Engineer: We start with a nanobody against a ubiquitin-like domain-containing protein from the NPAAA clade.

The target sequence is: MATSRGRPPKRKSPDDNEATDNIQINFSIIDQDGRHMYFKVNHNLELIKVFKDFCERKNLEYETMQFLCDGIHIKGKHTPKMLNMEDDAEIFAATHQVGGGGDMRC

The starting binder is: EVQLVESGGGLVQPGRSLTLSCAASGFVSSILFIGWYRQAPGKQRELVAAILDENPIYADSVKGRFTISRDNAKNSIYLQMNSLRPEDTALYYCAALLRRNYRFYWGQGTQVTVSS

The predicted pose of the binder on its target:
């Protein structure tokens, strides 16, 4: 029964649904003061671009920040699609800390 | 929603210690982030210390002097402030972010004054 699908090349390219779609995701980043900044991006966009824009507008150092969605840490390499983000999702931005233990115990 | 009630503020001399308490009630199981903020006259409100998930976060200006802790049985957090300095003078607020609605809830504040 199998149709010979004419040996199509392996379609790992992003030109199918993932790279060329126009799916936009709305979300907000909530800072430590409880203020929201709103974004709308293609769901394939790496979030690092968003996080750096957020930090620039807030006059924050990107490298000092951590970002959470649903209490889970997210990285700049993630995309809304990779995270299965729903529209109107909320991301919490907080200062990155080594922890209270630091280099020396007090 | 949650309600936050701070206590323990006061007037102390430099070098002394003070402990702030914040009691939380309401939907406390939904708290994702809870901690202490302060605002001095003429300055912006700043984070002092908080617990995100189970990890403490400290402002650089208070590391080594302040310790945040949590007592889940009492739904309370505490800020132990040692080696207090005049620049620690501020109105200290407890605040919490709830996971269920991603809204911040704030206490009324407790004044800490460090002066000779």
């Amino acid at each position: 029964m199998a149709t010979s699908r004419g040996r199509p090349p392996k379609r790992k390219s992003p030109d199918d649904n993932e790279a060329t779609d126009n799916i936009q995701i709305n979300f907000s980043i909530i800072d430590q003061d409880g203020r929201h900044m709103y974004f709308k991006v293609n769901h394939n966009l790496e979030l690092i671009k968003v996080f750096k824009d957020f930090c620039e507008r807030k006059n924050l150092e990107y490298e000092t920040m951590q970002f959470l969605c649903d209490g889970i840490h997210i990285k700049g390499k993630h995309t809304p699609k990779m995270l299965n983000m729903e529209d109107d999702a909320e991301i919490f931005a907080a200062t990155h800390q080594v922890g209270g233990g630091g280099d020396m115990r007090c | 929603e949650v309600q936050l009630v701070e206590s323990g503020g006061g007037l102390v001399q430099p070098g002394r210690s003070l402990t702030l308490s914040c009691a939380a009630s309401g939907f406390v199981s939904s708290i994702l982030f809870i901690g202490w903020y302060r605002q001095a006259p003429g300055k912006q409100r700043e984070l002092v210390a908080a617990i995100l998930d189970e990890n403490p976060i400290y402002a650089d200006s208070v590391k080594g002097r302040f310790t945040i802790s949590r007592d889940n049985a009492k739904n309370s957090i505490y800020l132990q402030m040692n080696s207090l300095r005049p620049e620690d003078t501020a109105l200290y607020y407890c605040a919490a972010l709830l996971r269920r609605n991603y809204r911040f809830y704030w206490g009324q504040g407790t004044q800490v004054t460090v002066s000779s």

How does it sit on the target?

Analyst: It covers a patch of target strands and adjoining loops. Binder Phe33 in CDR1, Leu52 in CDR2, and Leu97, Tyr102 and Phe104 in CDR3 gather around target Phe92. The binder's framework Tyr37 hydrogen-bonds to the backbone of target Gln32, and its Tyr102 to that of target Asp70. Numbering is sequential along each chain, with no antibody scheme.

All structures and binding effects here are predicted rather than measured. Each step is compared with the parent, the best design so far.

Engineer: Do Phe33Tyr, Tyr58Phe and Asn101His compromise binding relative to the starting design?

Analyst: No, they are a predicted improvement, and this becomes the parent. Binder Tyr33 keeps the ring contact with target Phe92 and adds packing and a hydrogen bond to target Gln32, as its new hydroxyl allows. Binder position 58 loses a faint contact with target Gln97, while 101 still only grazes target Glu90. Elsewhere, binder Leu32 gains contact with target Leu68, and binder Tyr102 bonds to the backbone of target Gly71. Tyr33 is a plausible contributor, but the three replacements share the credit.

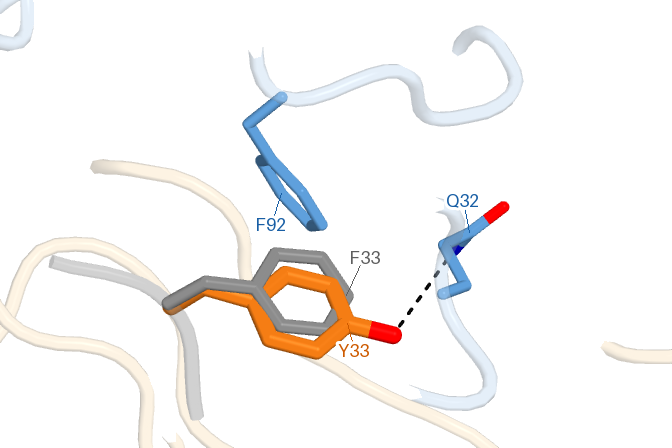
Phe33Tyr is shown with the old side chain in gray, the new one in orange, and target Gln32 and Phe92 in blue. Here and below, any dashes link polar atoms that lie close in one sampled model; the description keeps to bonds found in a majority of the models.

Engineer: Would Tyr33Glu, Leu52Phe and Arg99Lys be a step backward?

Analyst: Yes, predicted binding worsens sharply, so the parent stays. The variant has no reliable placement, which leaves only the old contacts to reason from. Glutamate removes the ring lying against target Gln32 and Phe92, and phenylalanine adds bulk beside target Gln66. Either could hurt. Binder Arg99 only brushes target Asp70 and Gly71, making it a less obvious suspect.

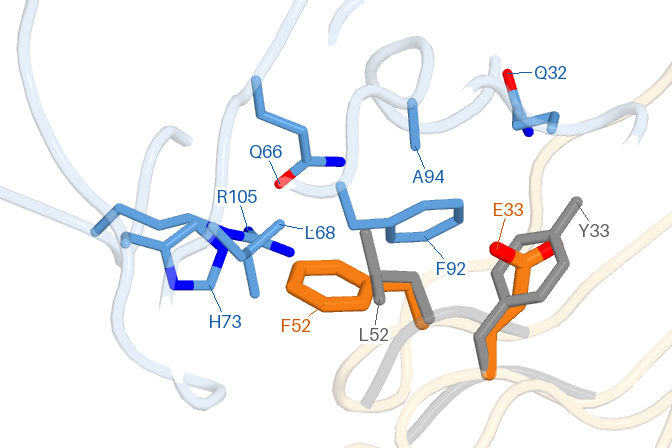
Leu52Phe and Tyr33Glu are laid onto the parent's pose near target Gln32, Gln66, Leu68 and Phe92.

Engineer: Do Tyr33His and Tyr102Trp weaken or strengthen the binder's grip?

Analyst: They weaken the predicted grip greatly, and no dependable binding mode emerges. In the parent, binder Tyr102 nestles among target residues including Ile30, Leu68 and Phe92, bonding to the backbone of target Asp70 and Gly71. Tryptophan lacks that hydroxyl and may be too broad, while histidine at binder position 33 offers a smaller, more polar ring. Their effects can't be separated.

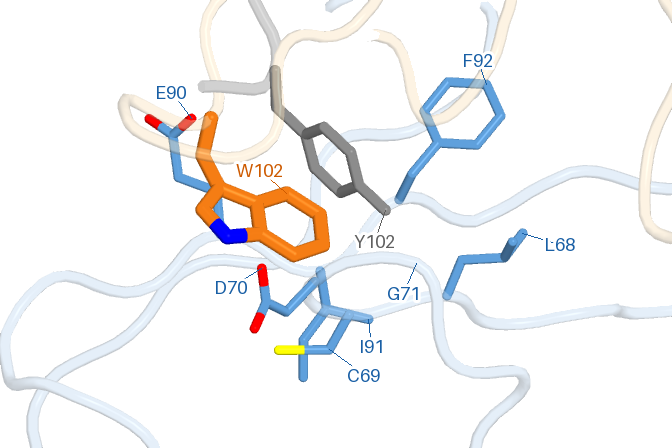
Tyr102Trp is shown with target Leu68, Asp70, Gly71, Glu90 and Phe92.

Engineer: Do Tyr102Arg and Phe104His compromise binding relative to the parent?

Analyst: Yes, severely, according to the prediction, and the new contacts are uncertain. Both original binder rings rest on target Ile30 and Phe92. A charged arginine and a polar histidine probably cover that greasy surface poorly, even with acidic target residues nearby.

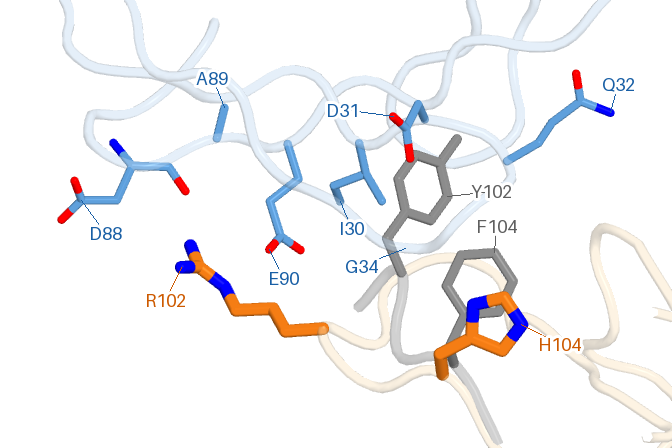
Tyr102Arg and Phe104His are laid onto the parent's pose beside target Ile30, Gln32, Gly34 and Glu90.

Engineer: Would Tyr33Phe with Pro56Met set this binder back?

Analyst: Yes, modelled binding worsens, and the variant can't be placed with confidence. Phenylalanine lacks the hydroxyl to bond with target Gln32. Binder Pro56 hardly reaches target Gln97, but its rigidity may shape CDR2. The starting design does settle onto the target with its own Phe33, so the missing hydroxyl may be only part of the explanation.

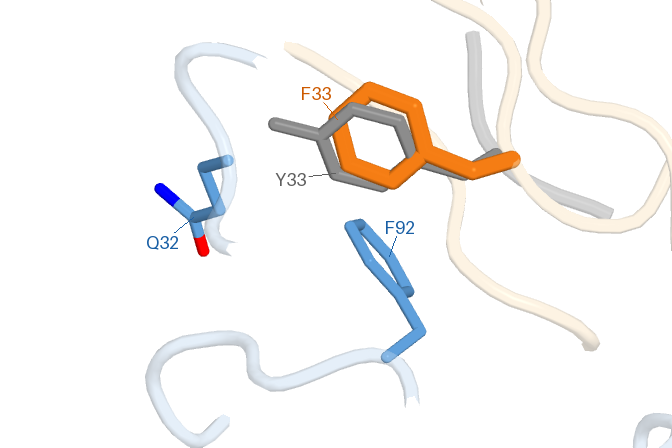
Tyr33Phe is shown beside target Gln32 and Phe92.

Engineer: Does Asn55His loosen or tighten the grip?

Analyst: Neither, the predicted grip is essentially unchanged, and the parent stays. Binder Asn55 lies against target Gln97, whereas histidine finds no lasting partner. That contact appears to be worth little.

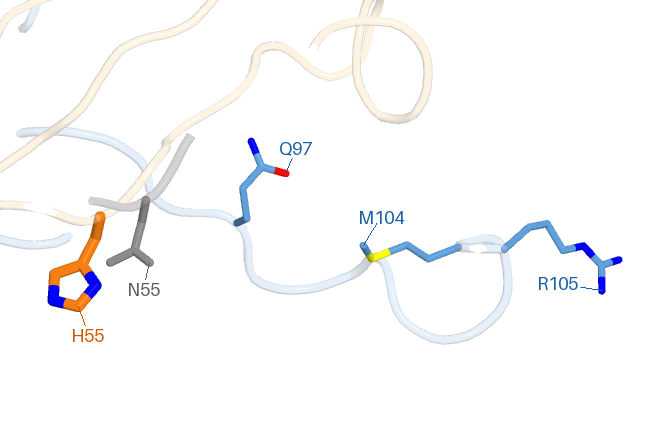
Asn55His is shown with target Gln97, Met104 and Arg105.

Engineer: Do Tyr33Gln, Asn55Gln and Phe104Gly compromise binding?

Analyst: Yes, the computed loss is large, with no trustworthy pose. Glycine removes the binder ring covering target Ile30, Gln32, Gly34 and Phe92. Glutamine at binder position 33 can still make hydrogen bonds, but offers target Phe92 no aromatic face. Losing both rings probably matters more than lengthening the side chain beside target Gln97, though nothing here isolates them.

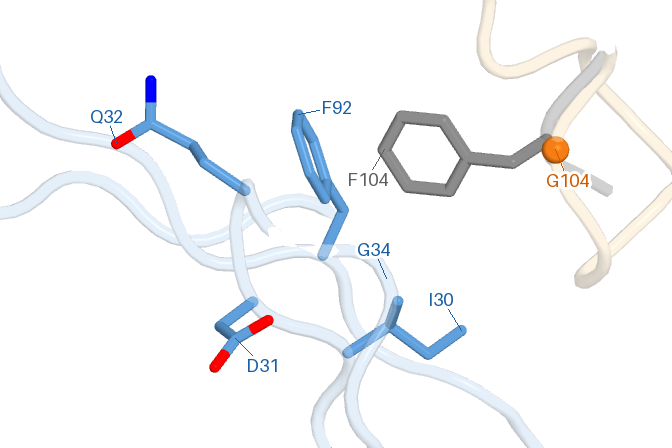
Phe104Gly is laid onto the parent's pose near target Ile30, Gln32, Gly34 and Phe92.

Engineer: Would Leu52Thr, Ile57Leu and Tyr102Lys be a step backward?

Analyst: Yes, expected binding falls steeply, and the binder's position becomes unclear. Threonine shortens the side chain meeting target Gln66, leucine reshapes the one on target Thr95, and lysine brings a charge to where tyrosine covers target Ile30 and Phe92. Poorer hydrophobic packing is a reasonable guess for the combination.

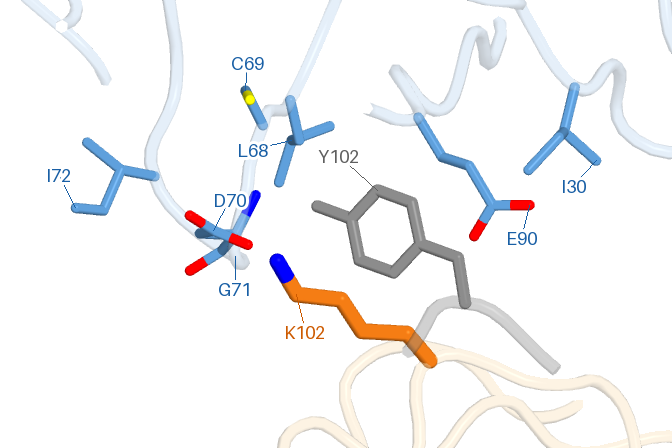
Tyr102Lys is laid onto the parent's pose among target Ile30, Leu68, Asp70 and Glu90.

Engineer: Does Leu52His alone weaken or strengthen the grip?

Analyst: It weakens the modelled grip drastically, and here a single replacement is responsible. Binder Leu52 rests against target Gln66 in this parent, and also against target Leu68 and Phe92 in the starting design. Histidine yields no credible arrangement to inspect, but a flat, polar ring probably fits this largely nonpolar spot less well than leucine.

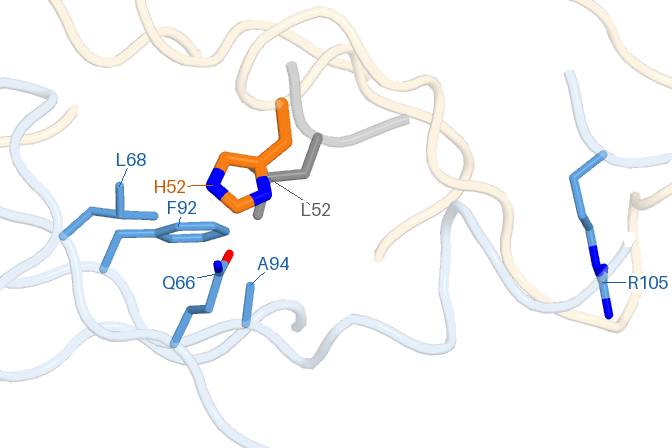
Leu52His is shown with target Gln66, Leu68, Phe92 and Ala94.

Engineer: Does Asn55Ser compromise binding relative to the parent?

Analyst: No, it is predicted to match the parent, which we keep. Serine gives up the contact with target Gln97, as histidine does. With a smaller and a larger side chain both tolerated, binder position 55 looks peripheral.

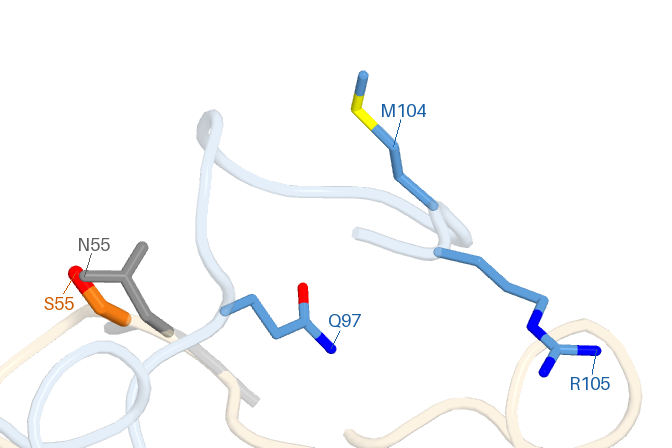
Asn55Ser is shown with target Gln97, Met104 and Arg105.

Engineer: Would Leu52Tyr and Asp53Asn move the binder backward?

Analyst: Yes, predicted binding is far worse, with no settled placement. Binder Asp53 only skims target His73, although losing its charge could matter. Tyrosine may crowd the space that binder Leu52 fills beside target Gln66, which would fit the other variants with a ring there.

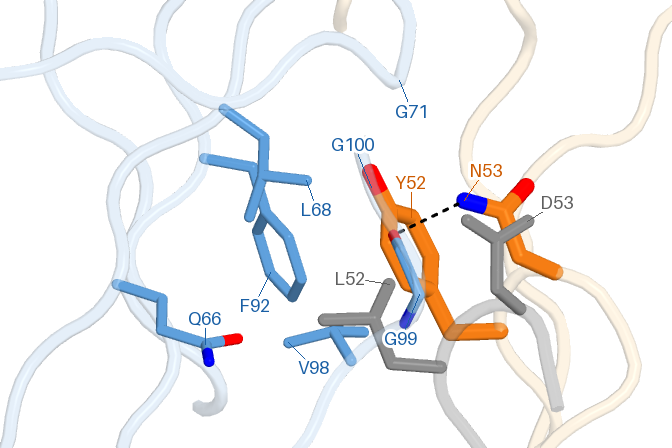
Leu52Tyr and Asp53Asn are shown with target Gln66, Leu68, Gly71 and Phe92.

Engineer: Does Arg100His weaken or strengthen the hold on the target?

Analyst: It strengthens the predicted hold, giving us a new parent. Binder Arg100 has no consistent target partner, whereas histidine hydrogen-bonds to target Asp70. Arginine might seem the natural match for an aspartate, but the shorter, less flexible histidine probably presents its donor in a better position.

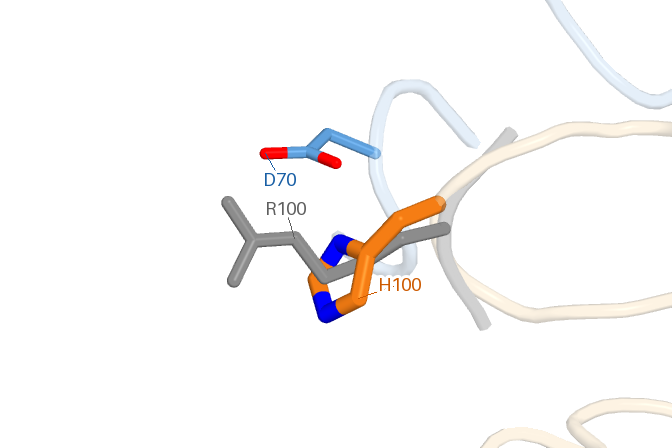
Arg100His is shown beside target Asp70.

Engineer: Does Phe58Asp compromise binding relative to that new parent?

Analyst: No, computed binding is about level, and the replacement isn't kept. Both side chains make only glancing contact with target Gln97, which may be why such a different chemistry is tolerated.

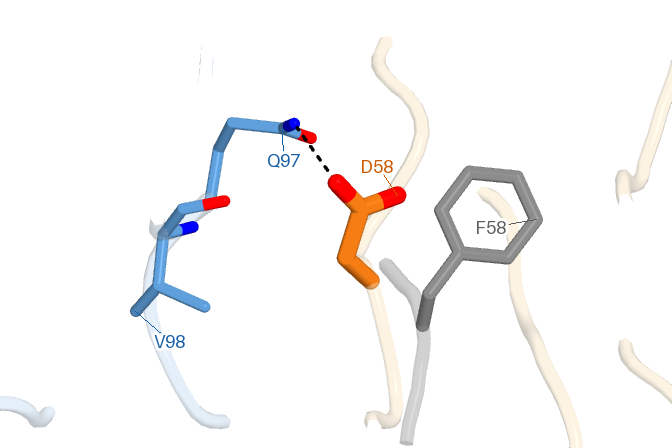
Phe58Asp is shown with target Gln97 and Val98.

Engineer: Would Phe58Tyr, His101Lys and Tyr102Val be a step backward?

Analyst: No, the prediction is more like standing still, so the parent stays. Binder positions 58 and 101 remain on the fringes of target Gln97 and Glu90, respectively. Binder Val102 loses tyrosine's hydrogen bonds to target Asp70 and Gly71 and its packing against target Leu68, Ile91 and Phe92. It still meets target Ile30 and Glu90, keeping a backbone hydrogen bond to the latter. Those contacts may suffice, unless the other replacements are compensating.

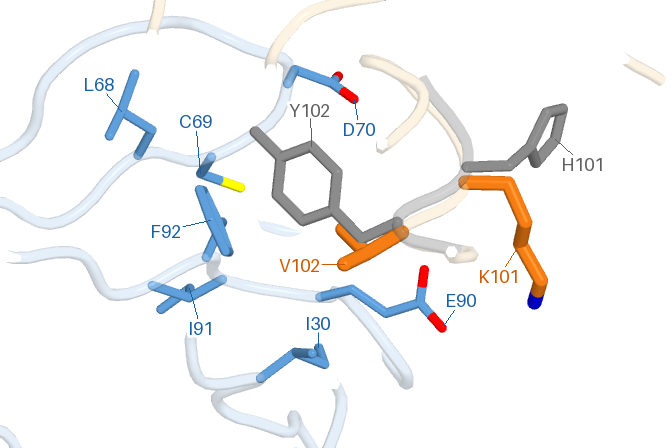
Tyr102Val and His101Lys are shown with target Ile30, Asp70, Glu90 and Phe92.

Engineer: Does Leu52Asp weaken or strengthen the grip?

Analyst: It weakens the expected grip greatly, leaving no convincing pose. In this parent, binder Leu52 sits against target Gln66, Leu68 and Phe92. Aspartate branches similarly but is shorter and charged, and shedding its water beside those nonpolar side chains is probably costly.

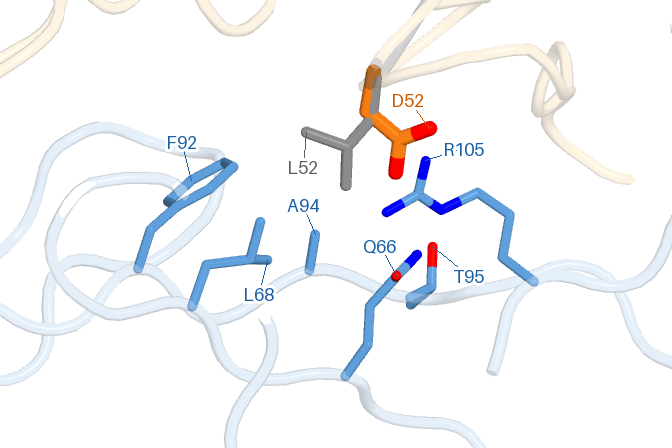
Leu52Asp is laid onto the parent's pose near target Gln66, Leu68 and Phe92.

Engineer: Do Leu97Val and Tyr102Val compromise binding relative to the parent?

Analyst: No, they improve predicted binding, and both are kept. Binder Val97 touches target Phe92 as leucine does. Binder Val102 again gives up the bonds to target Asp70 and Gly71 and keeps its contacts with target Ile30 and Glu90, but this time it also retains target Phe92. The two compact side chains may settle around that ring better together. The contacts alone don't explain the gain, and Leu97Val is never tested by itself.

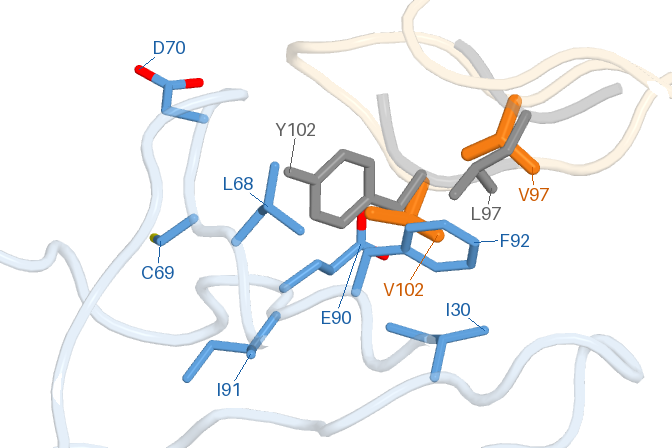
Tyr102Val and Leu97Val are shown with target Ile30, Leu68, Glu90 and Phe92.

Engineer: Which design comes out best overall?

Analyst: That one, carrying Phe33Tyr, Tyr58Phe, Leu97Val, Arg100His, Asn101His and Tyr102Val. It is predicted to bind far better than the starting design, with moderate confidence in the modelled interface.

Its sequence is: EVQLVESGGGLVQPGRSLTLSCAASGFVSSILYIGWYRQAPGKQRELVAAILDENPIFADSVKGRFTISRDNAKNSIYLQMNSLRPEDTALYYCAAVLRHHVRFYWGQGTQVTVSS

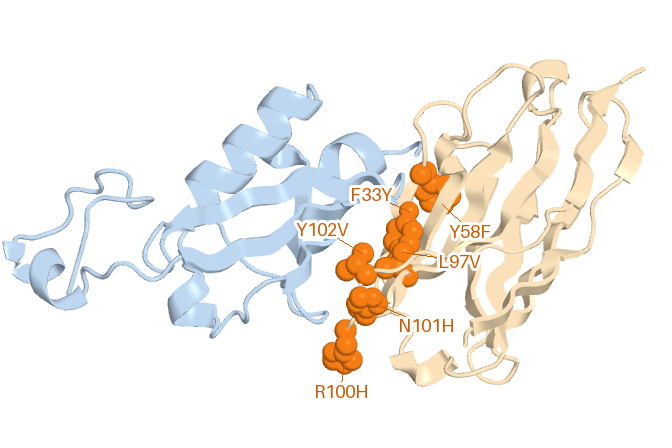
The whole final complex shows the target in pale blue and the binder in pale orange, with side chains that differ from the start as orange spheres.

Engineer: So what does this target want from a binder?

Analyst: The predictions favor a nonpolar collar around target Phe92, extending to target Ile30 and Leu68. On the binder, that means aromatic rings at 33 and 104, leucine at 52, and compact hydrophobic residues at 97 and 102, where paired valines do best, although leucine with tyrosine also serves.

Around that core, they favor hydrogen bonds from binder Tyr33 and Tyr37 to target Gln32, and from binder His100 to target Asp70. Binder positions 55 and 58 appear tolerant.

The clearest thing to avoid is disturbing binder Leu52, where histidine or aspartate alone sharply lowers predicted binding. The predictions also disfavor replacing binder Tyr33 or Phe104, or putting a charge or tryptophan at binder position 102, though those warnings rest on combined replacements.